Designing a nanobody against a Bacillaceae branched-chain amino acid aminotransferase

A lysine on one of the target's helices is the landmark of this site, with hydrophobic side chains and several acidic ones around it. The target is a branched-chain amino acid aminotransferase from Bacillaceae, possibly a single domain of it, and the binder is a nanobody. All structures and binding effects here are computed, and none is measured.

Target sequence: MKNHLEKAQKEGKVVLFEEELNYVRKEELLTEDNIVVGTTAERFSDLYMELANKETDEVVQENIDAIFLKEEVQYFEKNIDVYLYVETKAFEVIGVDSLSLEVDSVFKTYEVLCGLKAPKKKEKEIRSFMEEHLSGDETNYQLMFNGNDGIWDVNFSLEKVNSFHKNMEIGEALKLAYAFLFALQGSLTA

Starting nanobody: QVQLQESGGGLVQAGGSLRLSCAASGSINDNFLLGWYRQAPGKQRELVAVIHGGNTRYADSVKGRFTISRDNAKNTVYLQMDSLRPEDTAVYYCNAEDISSSFVEYWGQGTQVTVSS

The predicted pose of the binder on its target:
Amino acid sequence: MKNHLEKAQKEGKVVLFEEELNYVRKEELLTEDNIVVGTTAERFSDLYMELANKETDEVVQENIDAIFLKEEVQYFEKNIDVYLYVETKAFEVIGVDSLSLEVDSVFKTYEVLCGLKAPKKKEKEIRSFMEEHLSGDETNYQLMFNGNDGIWDVNFSLEKVNSFHKNMEIGEALKLAYAFLFALQGSLTA
Amino acid sequence: QVQLQESGGGLVQAGGSLRLSCAASGSINDNFLLGWYRQAPGKQRELVAVIHGGNTRYADSVKGRFTISRDNAKNTVYLQMDSLRPEDTAVYYCNAEDISSSFVEYWGQGTQVTVSS
Repeated sequence: MKNHLEKAQKEGKVVLFEEELNYVRKEELLTEDNIVVGTTAERFSDLYMELANKETDEVVQENIDAIFLKEEVQYFEKNIDVYLYVETKAFEVIGVDSLSLEVDSVFKTYEVLCGLKAPKKKEKEIRSFMEEHLSGDETNYQLMFNGNDGIWDVNFSLEKVNSFHKNMEIGEALKLAYAFLFALQGSLTA
Repeated sequence: QVQLQESGGGLVQAGGSLRLSCAASGSINDNFLLGWYRQAPGKQRELVAVIHGGNTRYADSVKGRFTISRDNAKNTVYLQMDSLRPEDTAVYYCNAEDISSSFVEYWGQGTQVTVSS
């Protein structure tokens, strides 16, 4: 997040939601120069979703309509063989390439998988954040540094994030995952 | 800012029909999910129907009996409820969710539907 914000600040304006602005000010992540508070930011207006088979990675359904966000997350318990794949430009703010949501076939836990842009040297900070903000123990997340672009393969148990419940809508779960990852990236810029 | 106002609730005999309306004030665009929820006494609120663009989705308990529709010119969402059953008795809430604005939700105040046997 800091790197994205610094890059955006070099390019002129940084447009933030009120909640993001409050975080940026509280953590002193940017100078006050070139900050513009957006009254409405269309961060998710380009949301792309598809369902794919967990074993084969074959796309089961592509270009899923946003109406699917009103399904309960228990859809993935009932459809254990698929995962949801999500892309949106909003993920650039938090250094995430894409996000997948599924229920693990073995442990039956709600899992978020994503690629997170952060330096390898930040491993300790990432682990500390996960252990502080996921209920339970360190088995509720996995981290693997992968590739040369500063990308972590991240897997965490969404049901261990505060406010999760199994009858929440998929849209609510994505918002919760975004907020969690936003806070994670903010913690790495200290 | 969006404000939602429901109308059309009331008392009806089993097998009868009602049409609920939800008038929206403010700008509604293609990034909004529009729908109806209901809550019976002592039960959790549940999704009844949702519409987005030309797509609709219904709870299994109402499929084939209820129809959601939208009139963009009037900025209004409808729920046509046919073949009503006592189990459909609930407060019905209109809902609008703006995906683009971090999934901000707007709710109406609710309208009572009572189906007598």

Numbering runs sequentially along each chain, without an antibody scheme. The lysine is the target's Lys70, initially met by the binder's Tyr37, Asn95, Glu97 and Glu105. Substitutions always refer to the binder, and each variant is built on and compared with the incumbent, the best design so far.

1. Leu33Ile/Ile51Tyr makes predicted binding much weaker. In the incumbent, Leu33 of CDR1 rests against the target's Ala66 and Lys70, while Ile51 of CDR2 only grazes its Ile67. The variant has no reliable placement, so contacts cannot tell us which substitution is responsible.

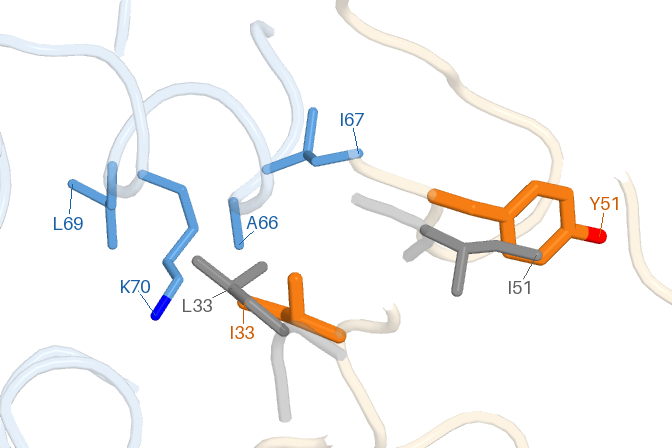
Leu33Ile/Ile51Tyr near target Ala66, Ile67, Leu69 and Lys70, with old side chains gray, new ones orange and target residues blue. Each close-up shows one of several predicted models, with close polar atoms joined by dashes; the text goes by what most predictions agree on, which may be fewer bonds.

2. The Ser102Pro variant is predicted to bind less tightly than the incumbent. This CDR3 position still touches the target's Phe17 but loses its backbone hydrogen bond to Lys175. The binder's Gln44 and Asn95 also lose hydrogen bonds, suggesting that proline's rigid ring disturbs more than its own neighborhood.

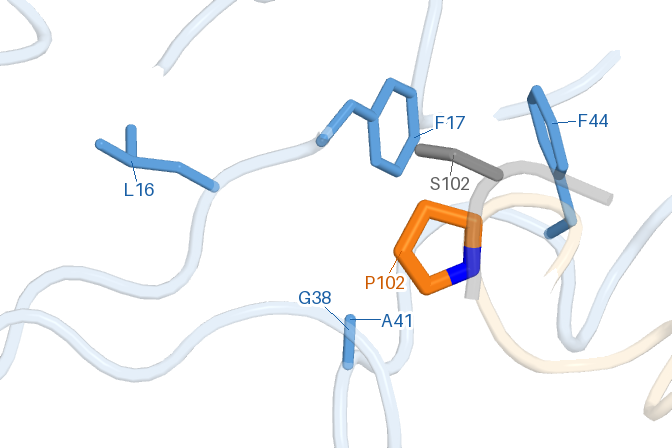
Ser102Pro with target Leu16, Phe17, Gly38, Ala41 and Phe44.

3. With Arg57Lys/Glu97Leu/Ile99Phe in place, predicted binding rises, and this becomes the incumbent. Lys57 in CDR2 preserves the salt bridge to the target's Glu71. In CDR3, Leu97 gives up a salt bridge to Lys70 but still lies against it, and removes a negative charge near the target's Glu169. Phe99 reaches the target's Leu47 and Ala66 as well as Leu69. Less repulsion and fuller hydrophobic contact are both plausible reasons, though the effects cannot be separated.

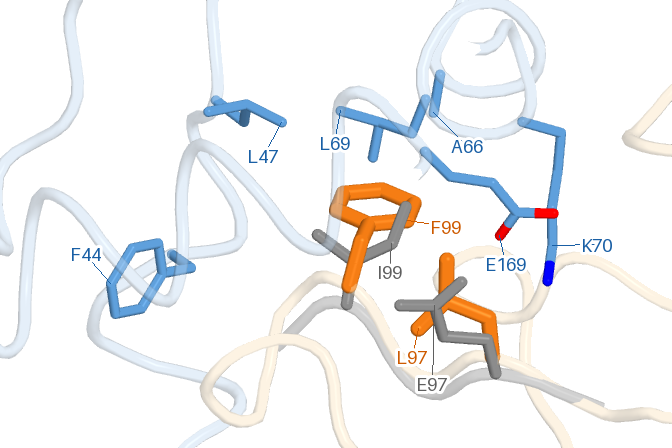
Ile99Phe and Glu97Leu with target Phe44, Leu47, Ala66, Leu69, Lys70 and Glu169.

4. The model suggests that Phe99Leu hinders recognition of the target. Leucine keeps the contact with the target's Ala66 but loses Leu47 and Leu69. Because this substitution stands alone, it is good evidence that the patch prefers the larger aromatic ring.

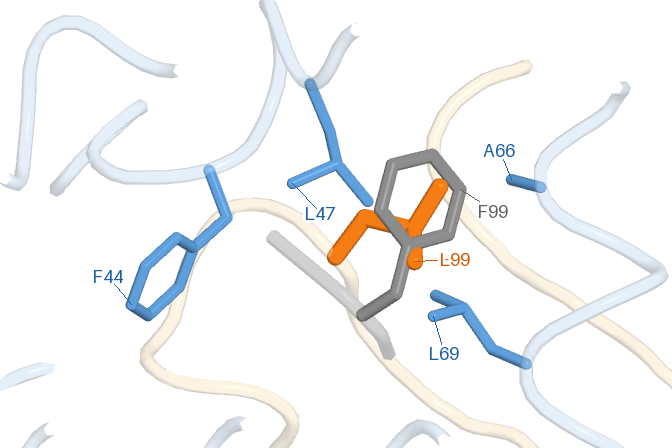
Phe99Leu with target Phe44, Leu47, Ala66 and Leu69.

5. For Lys57Arg/Glu105Asn, the model expects binding to fall steeply. The nanobody shifts, and neither new residue holds a lasting contact, so the salt bridges to the target's Glu71 and Lys70 both disappear. Arginine at 57 reached Glu71 in the starting design, which puts more suspicion on the loss of Glu105's charge from CDR3.

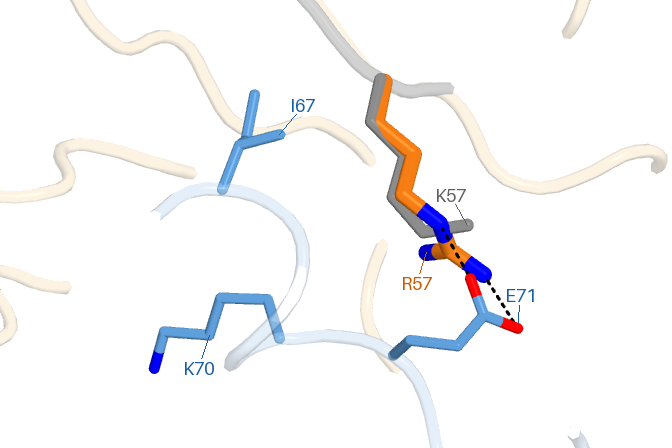
Lys57Arg with target Ile67, Lys70 and Glu71.

6. For the binder carrying Asn31Thr/Val50Ile/Phe103Met, predicted association is strongly disfavored relative to the incumbent. Position 31 in CDR1 loses only marginal contacts, and Ile50 in CDR2 meets the target's Ile67 and Lys70 as valine does. Met103 in CDR3 retains the target's Phe44, Leu69 and Lys175 but not Leu174. A flexible chain may fill this space less well than a ring, yet such small contact changes hardly explain the drop.

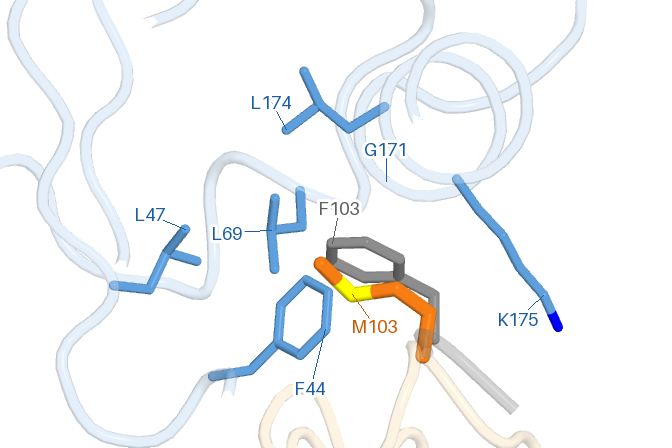
Phe103Met with target Phe44, Leu47, Leu69, Gly171, Leu174 and Lys175.

7. Val50Leu/Phe103Asn/Glu105Leu makes computed binding far weaker. The model finds no dependable arrangement for the complex. The variant removes both the ring beside the target's Phe44 and the salt bridge to its Lys70, while enlarging position 50, and any of these could contribute.

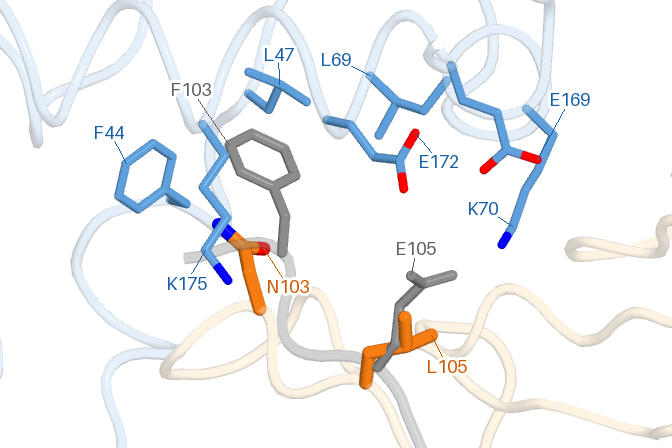
Phe103Asn and Glu105Leu, laid onto the earlier design's pose, with target Phe44, Leu47, Leu69, Lys70, Glu169, Glu172 and Lys175.

8. The Ser101Gly/Ser102Gly variant is predicted to bind more tightly than the incumbent, and replaces it. Where Ser101 simply leans on the target's Thr40, Gly101 forms a backbone-to-backbone hydrogen bond with it. Position 102 makes only glancing contact before and after. Glycine permits backbone angles that other residues resist, so the pair may let CDR3 settle closer.

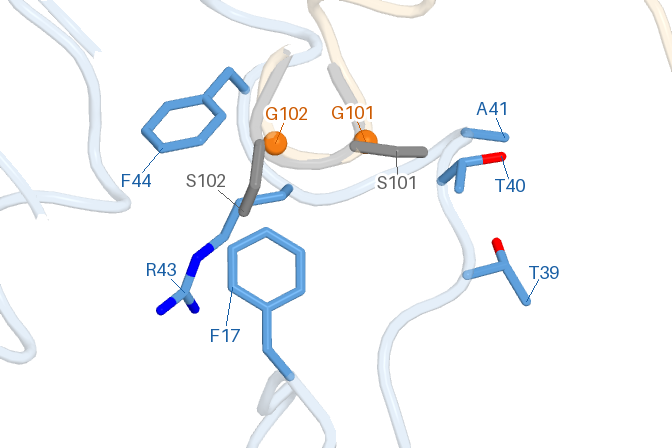
Ser101Gly/Ser102Gly with target Phe17, Thr39, Thr40, Ala41, Arg43 and Phe44.

9. With Asn95Asp/Leu97Phe/Gly101Pro in place, predicted binding stays about level, and the incumbent stands. Asp95 in CDR3 turns a hydrogen bond with the target's Lys70 into a salt bridge, and Phe97 adds contact with its Leu69. Pro101, lacking an amide hydrogen, trades the bond to Thr40 for contact with the target's Ala41. Gains and losses may cancel.

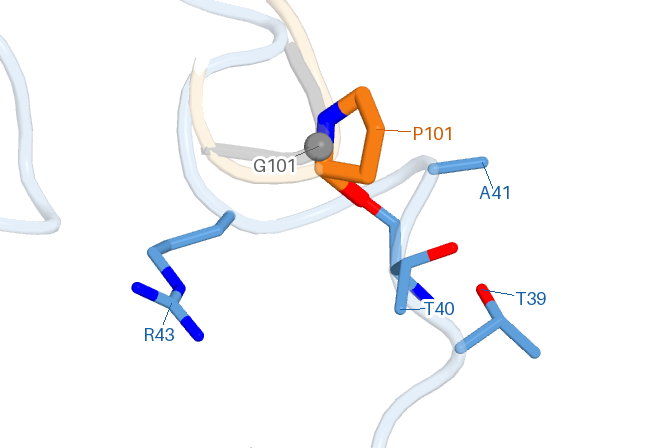
Gly101Pro with target Thr39, Thr40, Ala41 and Arg43.

10. Our model suggests that Asn95Ser impairs recognition. Asparagine hydrogen-bonds to the target's Lys70, whereas serine scarcely reaches it, probably because it is too short. The binder's Gln44 also loses its bond to the target's Asn167.

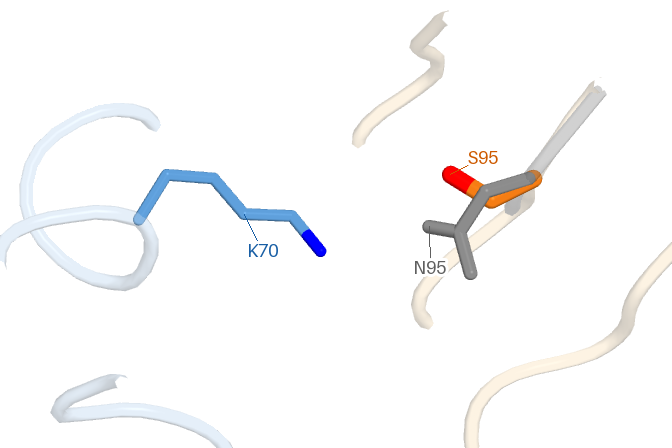
Asn95Ser with target Lys70, the old binder laid onto the new pose.

11. For Phe103Gln, binding is expected to fall sharply. Glutamine hydrogen-bonds to the backbone of the target's Gly171 and still touches Lys175, but leaves Phe44 and Leu69. This single substitution suggests that a new polar bond cannot repay the hydrophobic burial lost here.

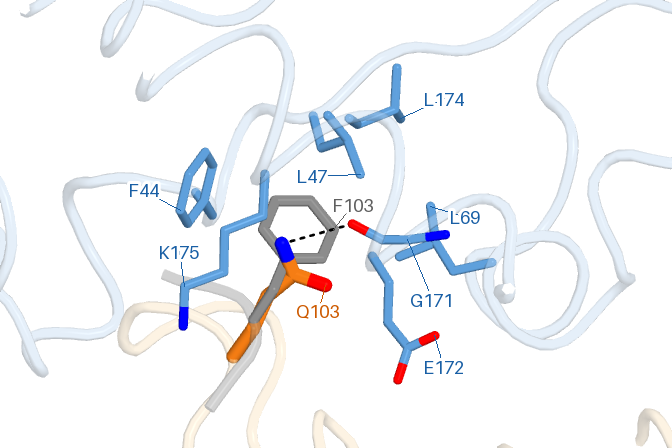
Phe103Gln with target Phe44, Leu47, Leu69, Gly171, Glu172, Leu174 and Lys175.

12. With His52Arg/Gly101Pro, modelled association is heavily disfavored against the incumbent. No trustworthy complex emerges. His52 in CDR2 normally hydrogen-bonds to the target's Asp65 and sits against its Ile67. Since Pro101 is tolerated in variant 9, albeit with different partners, the long arginine is the likelier problem, even though its charge complements Asp65.

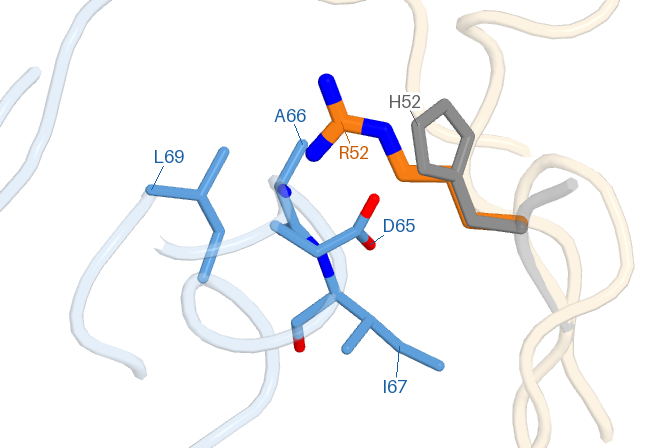
His52Arg, laid onto the earlier design's pose, with target Asp65, Ala66, Ile67 and Leu69.

13. Val50Ile/Asp98Leu weakens predicted binding greatly. Ile50 keeps valine's contacts with the target's Ile67 and Lys70, and position 98 in CDR3 merely brushes the target's Thr39 instead of Thr40. The contacts do not explain the result. Every variant that enlarges Val50 has fared badly, hinting at limited room, but none changes it alone.

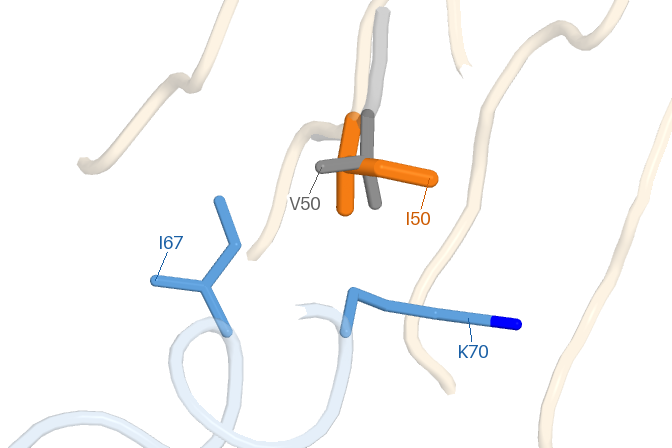
Val50Ile with target Ile67 and Lys70.

14. The Lys57Arg/Phe99Leu variant is predicted to bind less tightly than the incumbent. Arg57 keeps the salt bridge to the target's Glu71, while Leu99 again loses Leu47 and Leu69. The binder's Ser100 also loses its backbone bond to the target's Phe44. The resemblance to variant 4 points to the missing ring.

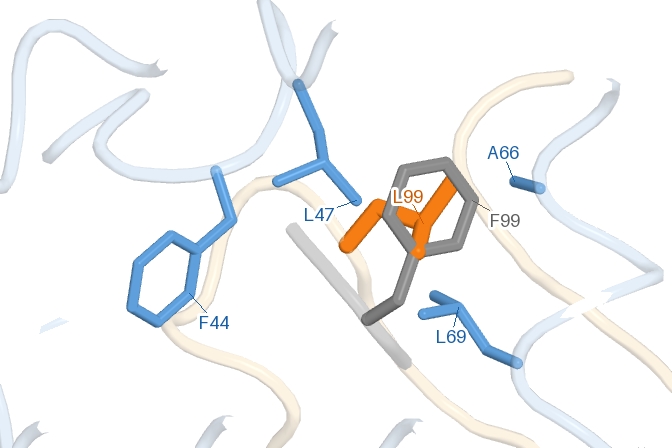
Phe99Leu with target Phe44, Leu47, Ala66 and Leu69.

15. With Asn31Asp/Ser100Gly/Gly101Ala in place, computed binding falls a long way. Asp31 gains contact with the target's Ser45. However, Gly100 keeps only the backbone bond to Phe44, dropping serine's bonds to the target's Ala41 and Arg43, and Ala101 loses the bond to Thr40. The thinning of this CDR3 network is a likely cause, though no substitution is isolated.

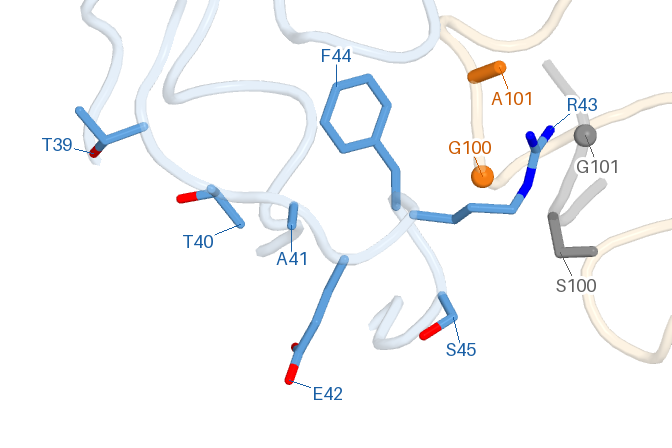
Ser100Gly and Gly101Ala with target Thr39, Thr40, Ala41, Glu42, Arg43, Phe44 and Ser45.

16. The model suggests that Leu33Ile enhances recognition, and it is carried forward. Isoleucine retains the target's Ala66, Ile67 and Lys70 and adds Leu69, so branching nearer the backbone seems to suit this surface. In hindsight, Ile51Tyr is the likelier culprit in variant 1, although the rest of the binder has since changed.

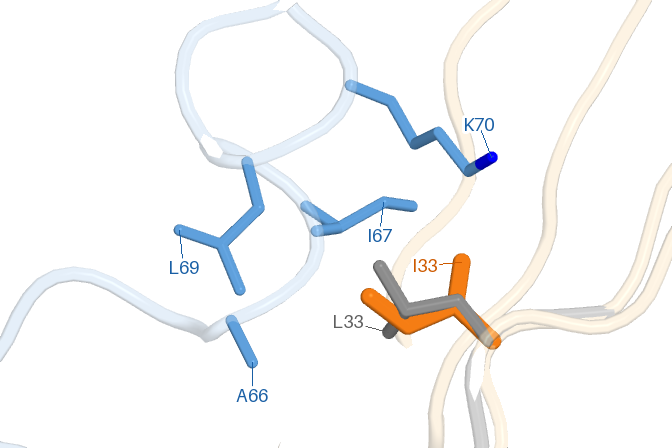
Leu33Ile with target Ala66, Ile67, Leu69 and Lys70.

The best design is variant 16, carrying Leu33Ile/Arg57Lys/Glu97Leu/Ile99Phe/Ser101Gly/Ser102Gly. It is predicted to bind far better than the starting nanobody, with a confidently modelled interface.

Final nanobody: QVQLQESGGGLVQAGGSLRLSCAASGSINDNFILGWYRQAPGKQRELVAVIHGGNTKYADSVKGRFTISRDNAKNTVYLQMDSLRPEDTAVYYCNALDFSGGFVEYWGQGTQVTVSS

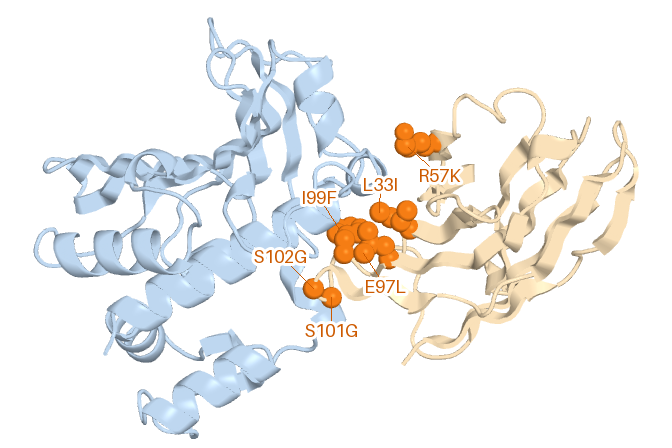
The whole final complex, with the target pale blue, the binder pale orange and side chains that differ from the start as orange spheres.

The predictions favor a binder that surrounds the target's Lys70 with polar partners long enough to reach it, here Tyr37, Asn95 and Glu105, while position 97 can be hydrophobic. The target's Phe44, Leu47, Ala66, Ile67 and Leu69 call for nonpolar cover, best supplied by phenylalanines at binder positions 99 and 103, isoleucine at 33 and valine at 50. At the edges, the binder's His52 and Asn55 pair with the target's Asp65, and a positive side chain at 57 pairs with Glu71. Ser100 followed by two glycines suits the target backbone from Thr40 to Phe44.

The predictions argue against a polar residue at binder position 103, leucine at 99, serine at 95 and proline at 102. With less certainty, since these changes never come alone, they also discourage enlarging positions 50 to 52, removing Ser100 or neutralizing Glu105.